A lone phenylalanine sits in a run of glycines on one strand of our target, a DUF6968 domain-containing protein from Rhodococcus. Around it, a helix, further strands and several loops make up the site facing a 92-residue minibinder.

Target: MDELPTFIADDIVMARTFDSPNGQVVLEVNTPRPFDAAAPEGDYCCTFRISGNMDAPYDGFGGGVDAVQALLLALAMAHEELRQTSPELTFLGETNLGLPVLNIKPDNAIEAVVSFPAP

Starting binder: MRRRRRRFRLNSPQIWIVNLMYVLYKRRFRERIEEGGDPEEAKEEVLREVLRNLKKNYSPEDIRAALDFLNEFEEVFEEEELDEIFDEVMSE

A model of the two together, with the target as the first chain:
Amino acid sequence: MDELPTFIADDIVMARTFDSPNGQVVLEVNTPRPFDAAAPEGDYCCTFRISGNMDAPYDGFGGGVDAVQALLLALAMAHEELRQTSPELTFLGETNLGLPVLNIKPDNAIEAVVSFPAP
Amino acid sequence: MRRRRRRFRLNSPQIWIVNLMYVLYKRRFRERIEEGGDPEEAKEEVLREVLRNLKKNYSPEDIRAALDFLNEFEEVFEEEELDEIFDEVMSE
Repeated sequence: MDELPTFIADDIVMARTFDSPNGQVVLEVNTPRPFDAAAPEGDYCCTFRISGNMDAPYDGFGGGVDAVQALLLALAMAHEELRQTSPELTFLGETNLGLPVLNIKPDNAIEAVVSFPAP
Repeated sequence: MRRRRRRFRLNSPQIWIVNLMYVLYKRRFRERIEEGGDPEEAKEEVLREVLRNLKKNYSPEDIRAALDFLNEFEEVFEEEELDEIFDEVMSE
């Protein structure tokens, strides 16, 4: 029996801080891991937390066939949530948060686009 | 407690549907709210749209497994509400 993915406060593998007019918002990401620790060959989840200057903290996750896919999709889920709950956020003064943005095709394939401004 | 506990032994296709459902729902809900939609009406309308989209490529069984998993995590819908909407869309 699988448990729901839970954010692990002492396992932050990466983080990013975003600015809003009233303060900062922080994305913290956990190490990708199997959904079921007893089945390490199974699919992976990557949990994350968004907190700071927002109505309430949000815990989310991305899932994938391995750690790479789970991480990429977790970052994309984080983008979706950041836009939903804090639409005025910027990163380095830009509205582009530098996270993957998903394009979902009619055939259920996913295209992910990340853009970075040139220095 | 026991009544709300669900087994979540999702396979790879079902996990993929969880990803799709999350993104599609969040985006359409945001769009509906930005258009001035009522939040309570939007949540139901958006779920129907997402389910119709997924129905094109996935079995009702796989969609329901993903929906139950995601709703247990997000807790947006009551189970009776989910049942009603799901059954309506899948019977179309």

The structures and binding outcomes here are all computational predictions, not measurements. Each mutant adds its swaps to the template, the best design so far.

## Mutant 1: positions 6 and 73

If R6->I with F73->L is tested, it is predicted to come out behind the template. Binder F73 spans target L4, P5, D59, G60 and F61, whereas leucine reaches only L4 and F61. That shrinking footprint probably matters more than binder R6, which only grazes the target.

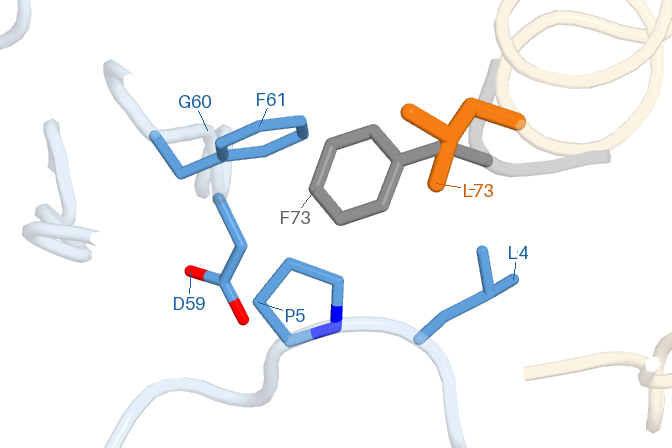
F73->L beside target L4, P5 and F61, with the old side chain gray, the new one orange and target residues blue. Throughout, dashed lines are the polar contacts of just the one model drawn; some don't hold up in repeat predictions, and the text doesn't count them.

## Mutant 2: positions 15 and 73

For I15->Y with F73->I, predicted binding shows a loss. Tyrosine trades target D43 for G64, while isoleucine at 73 keeps only target L4 and leaves the glycine-rich strand. Either swap could be responsible.

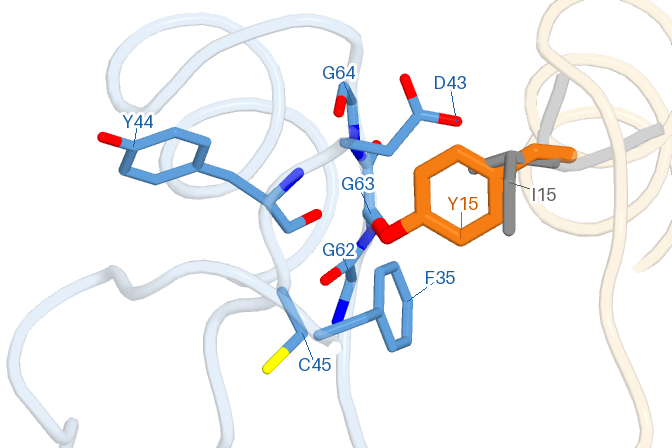
I15->Y among target F35, D43, G63 and G64.

## Mutant 3: positions 20 and 69

With L20->Q and F69->K, modelled affinity falls sharply, and the binder cannot be placed reliably. In the template, L20 lies against target I104, N108 and I110, and F69 against target L4, P5, F35 and F61. Polar replacements probably suit these largely greasy patches poorly.

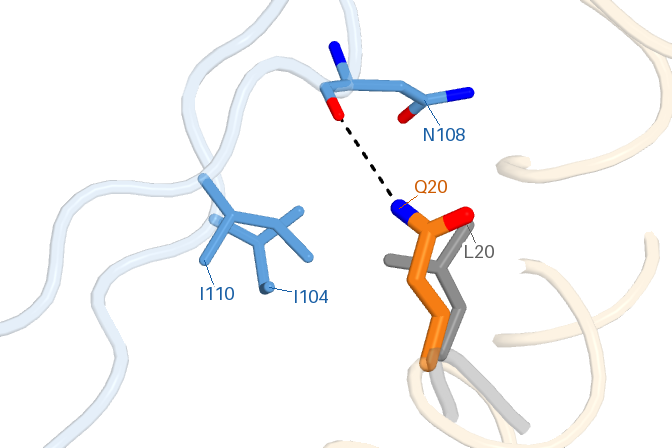
L20->Q with target I104, N108 and I110.

## Mutant 4: positions 18 and 72

V18->L with E72->I is expected to trail the template. Leucine still meets target F61, but position 72 lets go of target L4, and binder F73 slips off target D59 and G60. Extra hydrophobicity seems no substitute for fit.

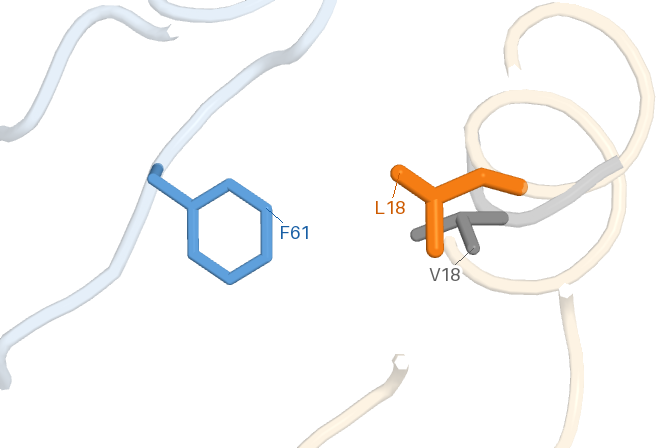
V18->L next to target F61.

## Mutant 5: positions 19 and 27

The computed result for N19->S with R27->E is a large loss, with no trustworthy binding arrangement. In the template, N19 and R27 hydrogen-bond to the target backbone at G63 and L102 respectively, and R27 forms a salt bridge with target E80. Serine may be too short, and glutamate would likely repel E80.

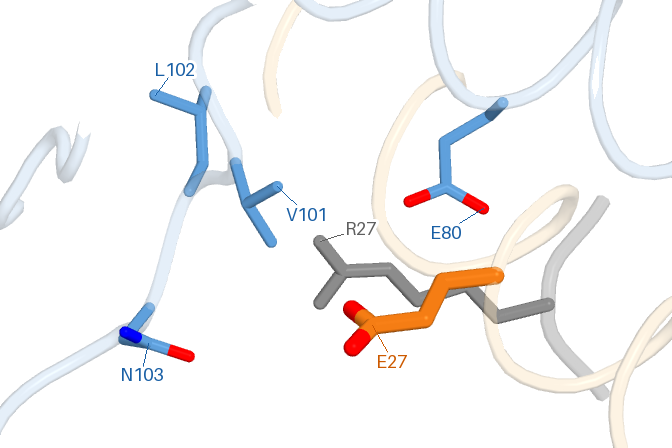
R27->E with target E80 and L102.

## Mutant 6: positions 12 and 19

Put S12->T and N19->E on the binder, and predicted affinity decreases. The hydrogen bonds to target D43 and G63 survive, though binder V18 loses target F61. One possible cost is placing a charge against the target's nonpolar L73 and M77.

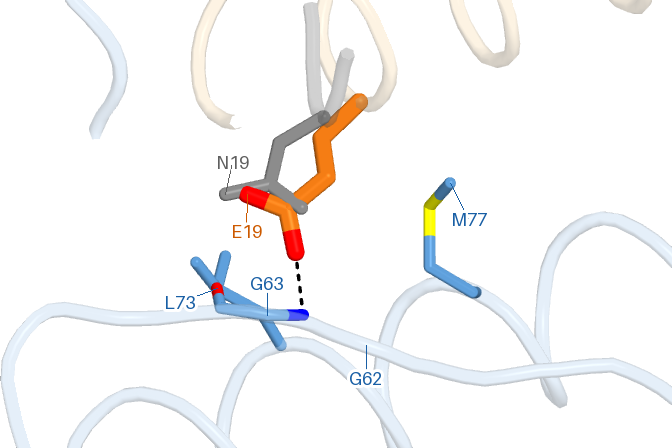
N19->E near target G63, L73 and M77.

## Mutant 7: positions 8 and 69

F8->W with F69->W is predicted to finish behind the template. Position 8 moves from target L4 to D2, and position 69 loses target F35. The larger ring at 69 may fit this hydrophobic cluster less neatly.

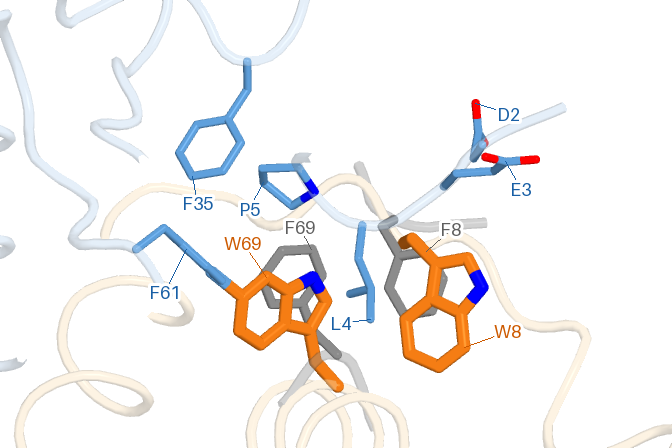
F69->W and F8->W around target D2, L4, F35 and F61.

## Mutant 8: positions 58 and 72

For Y58->F with E72->R, modelled binding is about on par with the template, which stays. Removing binder Y58's hydroxyl costs a hydrogen bond to target N108, but the ring remains in contact and binder N53 picks up a bond there. Position 72 rests against target L4 with either charge.

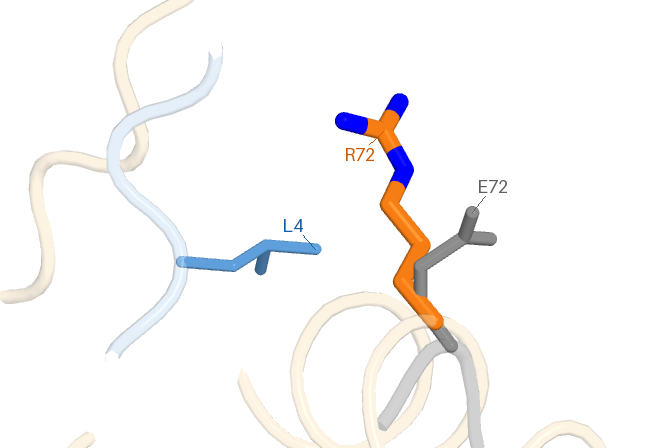
E72->R beside target L4.

## Mutant 9: positions 29, 30 and 58

With F29->V, R30->Q and Y58->L, computed affinity drops. The binder shifts, and none of the new side chains holds a steady contact. Position 30 gives up target R83 and Q84, and position 58 gives up target N108, so the cause may be shared.

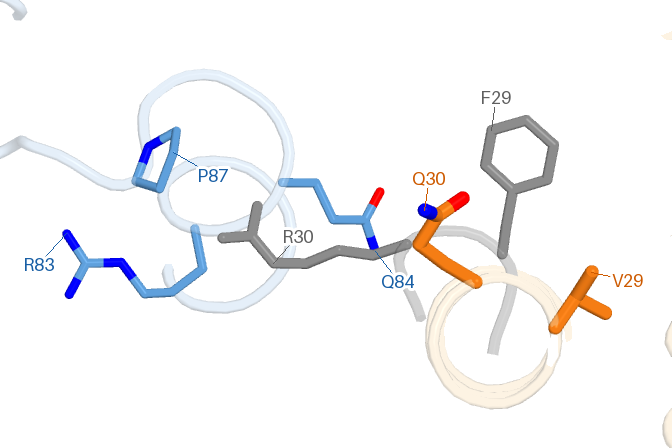
R30->Q and F29->V near target R83 and Q84.

## Mutant 10: positions 6 and 30

R6->Y with R30->Q is expected to fall short of the template. Tyrosine finds no lasting partner. Binder R30 lies along target R83 and Q84, while glutamine only brushes Q84, suggesting that arginine's length is useful.

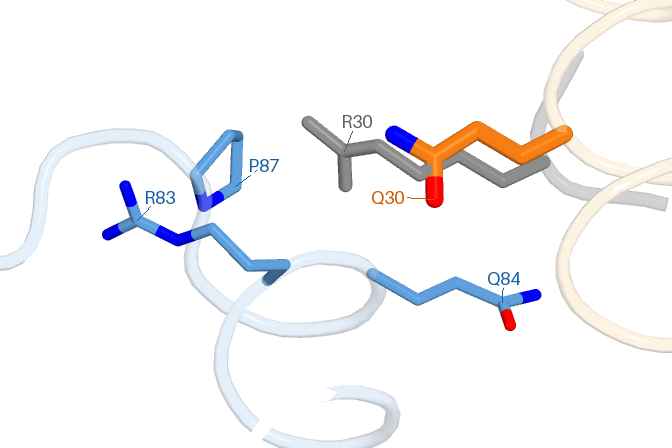
R30->Q with target R83, Q84 and P87.

## Mutant 11: positions 22 and 74

Predicted binding for Y22->K with E74->D is roughly a draw, so the template stays. Both old side chains hydrogen-bond to target Y58, and binder Y22 also bonds to target E81. Lysine instead reaches the backbone of target F61 while staying against M77, which may offset those losses.

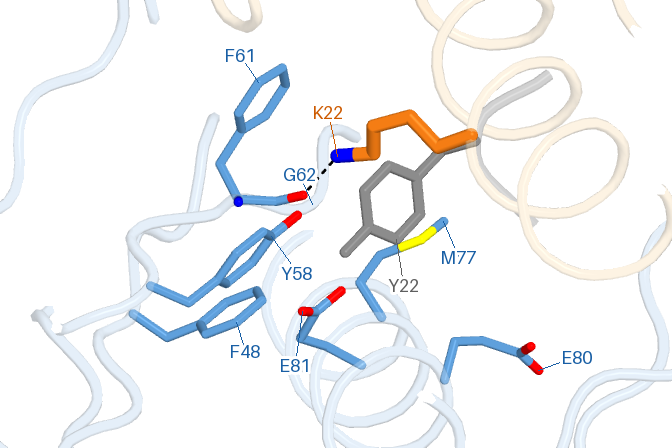
Y22->K among target Y58, F61, M77 and E81.

## Mutant 12: positions 23, 58 and 74

Given V23->I, Y58->M and E74->L, modelled affinity declines. Isoleucine gains target A76 and L102 but leaves I104. Meanwhile, binder positions 16, 20 and 58 lose contacts with target N108, and position 74 loses its bond to target Y58. These losses plausibly outweigh the new packing.

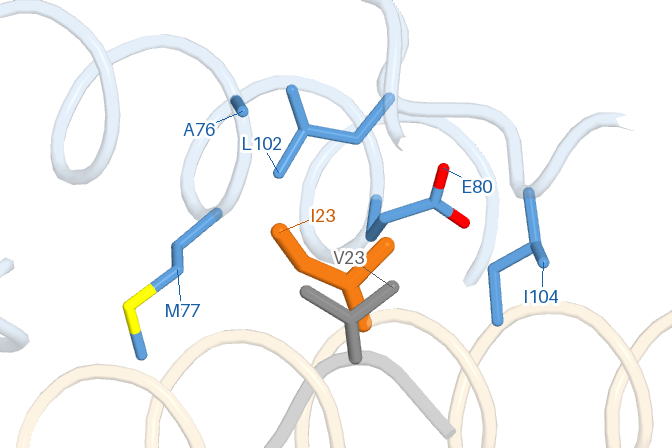
V23->I amid target A76, M77, L102 and I104.

## Mutant 13: positions 12 and 73

S12->D with F73->Y is predicted to land far behind the template. Binder S12 hydrogen-bonds to target D43, which aspartate would likely repel. Tyrosine at 73 loses target L4 and P5 and merely skims the strand, perhaps because its hydroxyl is hard to accommodate.

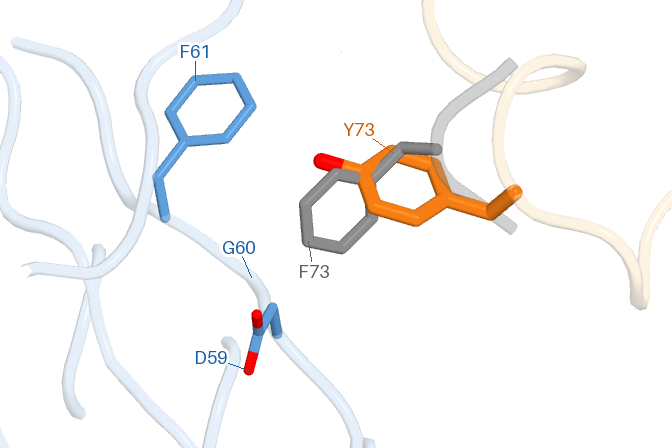
F73->Y by target D59, G60 and F61, with the old binder laid onto the new pose.

## Mutant 14: positions 8 and 15

For F8->W with I15->V, the computed result is a gain, and this becomes the template. Tryptophan keeps target L4 and adds E3, while the smaller valine retains target F35, D43 and G63. The contacts don't single out either swap, and F8->W also appears in the losing mutant 7, so its company matters.

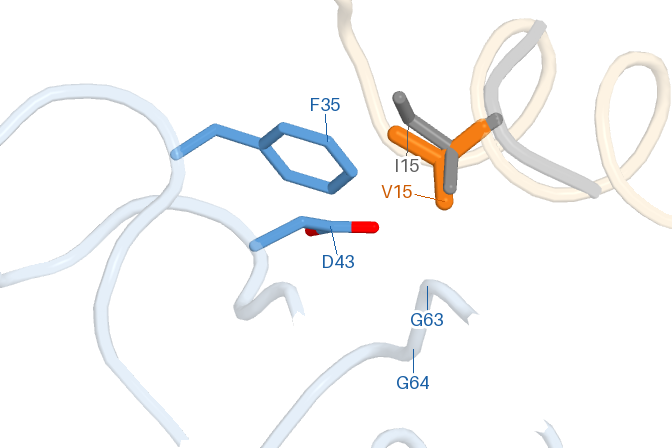
I15->V beside target F35, D43 and G63.

## Mutant 15: positions 11 and 30

With N11->Q and R30->Q, predicted affinity plunges. Position 11 grazes target D43 either way, position 30 loosens from target Q84, and binder F73 loses target P5. These modest changes don't explain so large a drop.

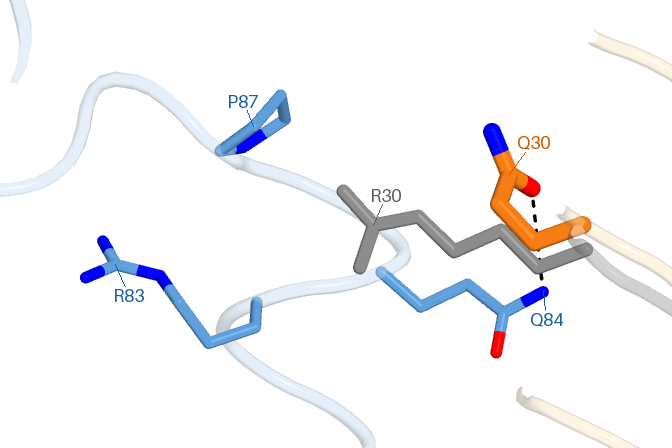
R30->Q alongside target R83 and Q84.

## Mutant 16: positions 7, 22 and 54

R7->K, Y22->Q and L54->V together are expected to beat the template, and all three carry forward. Glutamine exchanges tyrosine's bonds to target Y58 and E81 for one to the F61 backbone, nestling against F61 and M77. Binder K26 now bonds to target Y58. Position 7 leaves target E3 and position 54 stays marginal, making Q22 a plausible but unproven source of the gain.

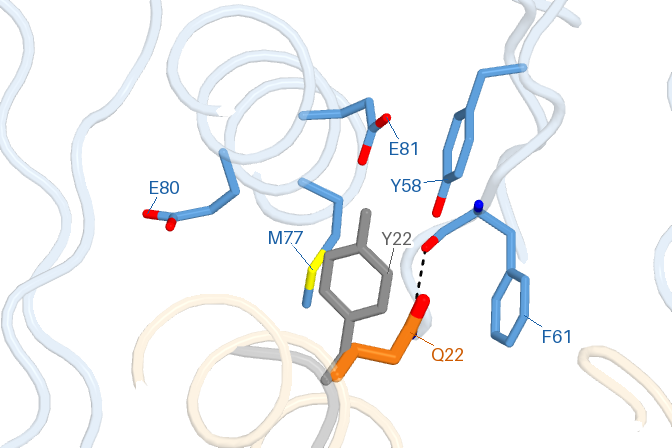
Y22->Q among target Y58, F61, M77 and E81.

## Mutant 17: positions 12, 18 and 27

Modelled binding for S12->I, V18->L and R27->Q shows a heavy loss. Isoleucine cannot make serine's hydrogen bond to target D43, and leucine comes away from target F61. Glutamine keeps the bond to the target's L102 backbone but, being neutral, forfeits the salt bridge to E80.

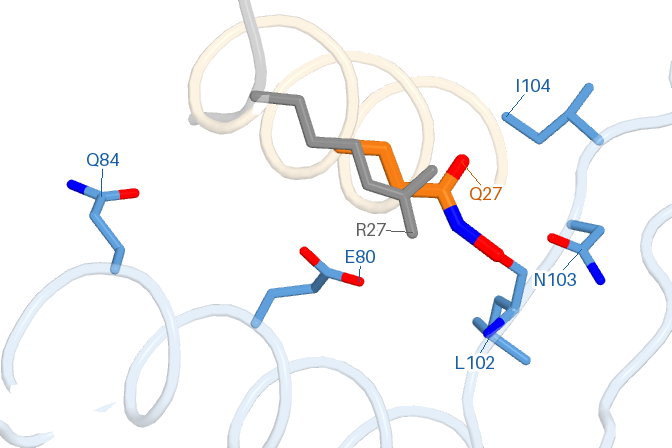
R27->Q near target E80 and L102.

## Mutant 18: positions 53 and 72

With N53->Q and E72->A, predicted affinity rises, giving a new template. Glutamine keeps the hydrogen bonds to target N108, settles against it, and reaches the backbone of target P106, probably thanks to its extra carbon. Alanine still touches target L4, and binder F73 regains target G60, so both swaps may help.

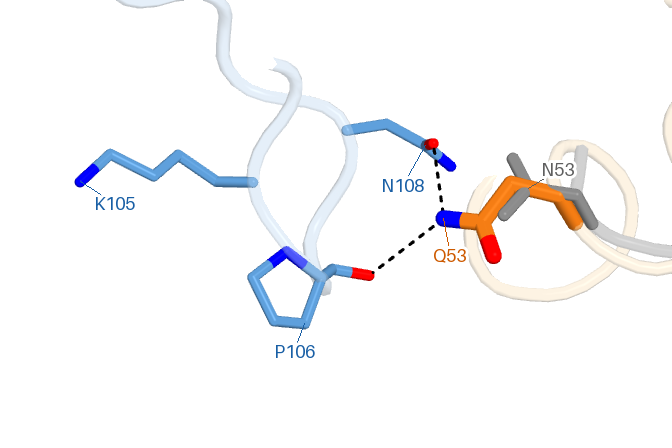
N53->Q with target K105, P106 and N108.

## What this target wants

The best design is mutant 18, which carries R7->K, F8->W, I15->V, Y22->Q, N53->Q, L54->V and E72->A. It is predicted to bind far better than the start, with a confidently modelled interface.

Final binder: MRRRRRKWRLNSPQVWIVNLMQVLYKRRFRERIEEGGDPEEAKEEVLREVLRQVKKNYSPEDIRAALDFLNAFEEVFEEEELDEIFDEVMSE

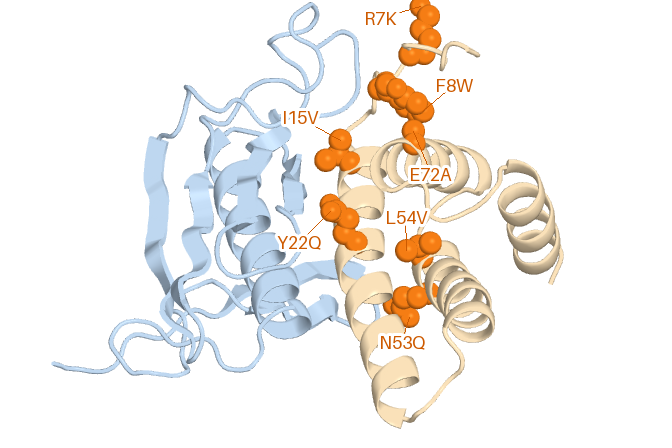
The final complex, with the target pale blue, the binder pale orange and changed side chains as orange spheres.

The predictions favor phenylalanines at binder positions 69 and 73, covering target L4, P5 and F61. Along the first helix, they favor compact valines at 15, 18 and 23, with W16 and L20 against the target's I110 region.

They also favor polar groups that reach the target's backbone: binder N19 to G63, Q22 to F61, R27 to L102 and Q53 to P106. A small hydroxyl at binder position 12 suits target D43, positive charges at 26 and 27 pair with target E81 and E80, and a long arginine at 30 reaches target Q84.

Because the swaps come in groups, individual blame is uncertain. Still, the predictions lean against acids at binder positions 12, 19 and 27, a polar residue at 20, extra bulk at 15 or 18, glutamine at 30, a nonaromatic residue at 58, and replacing F69 or F73.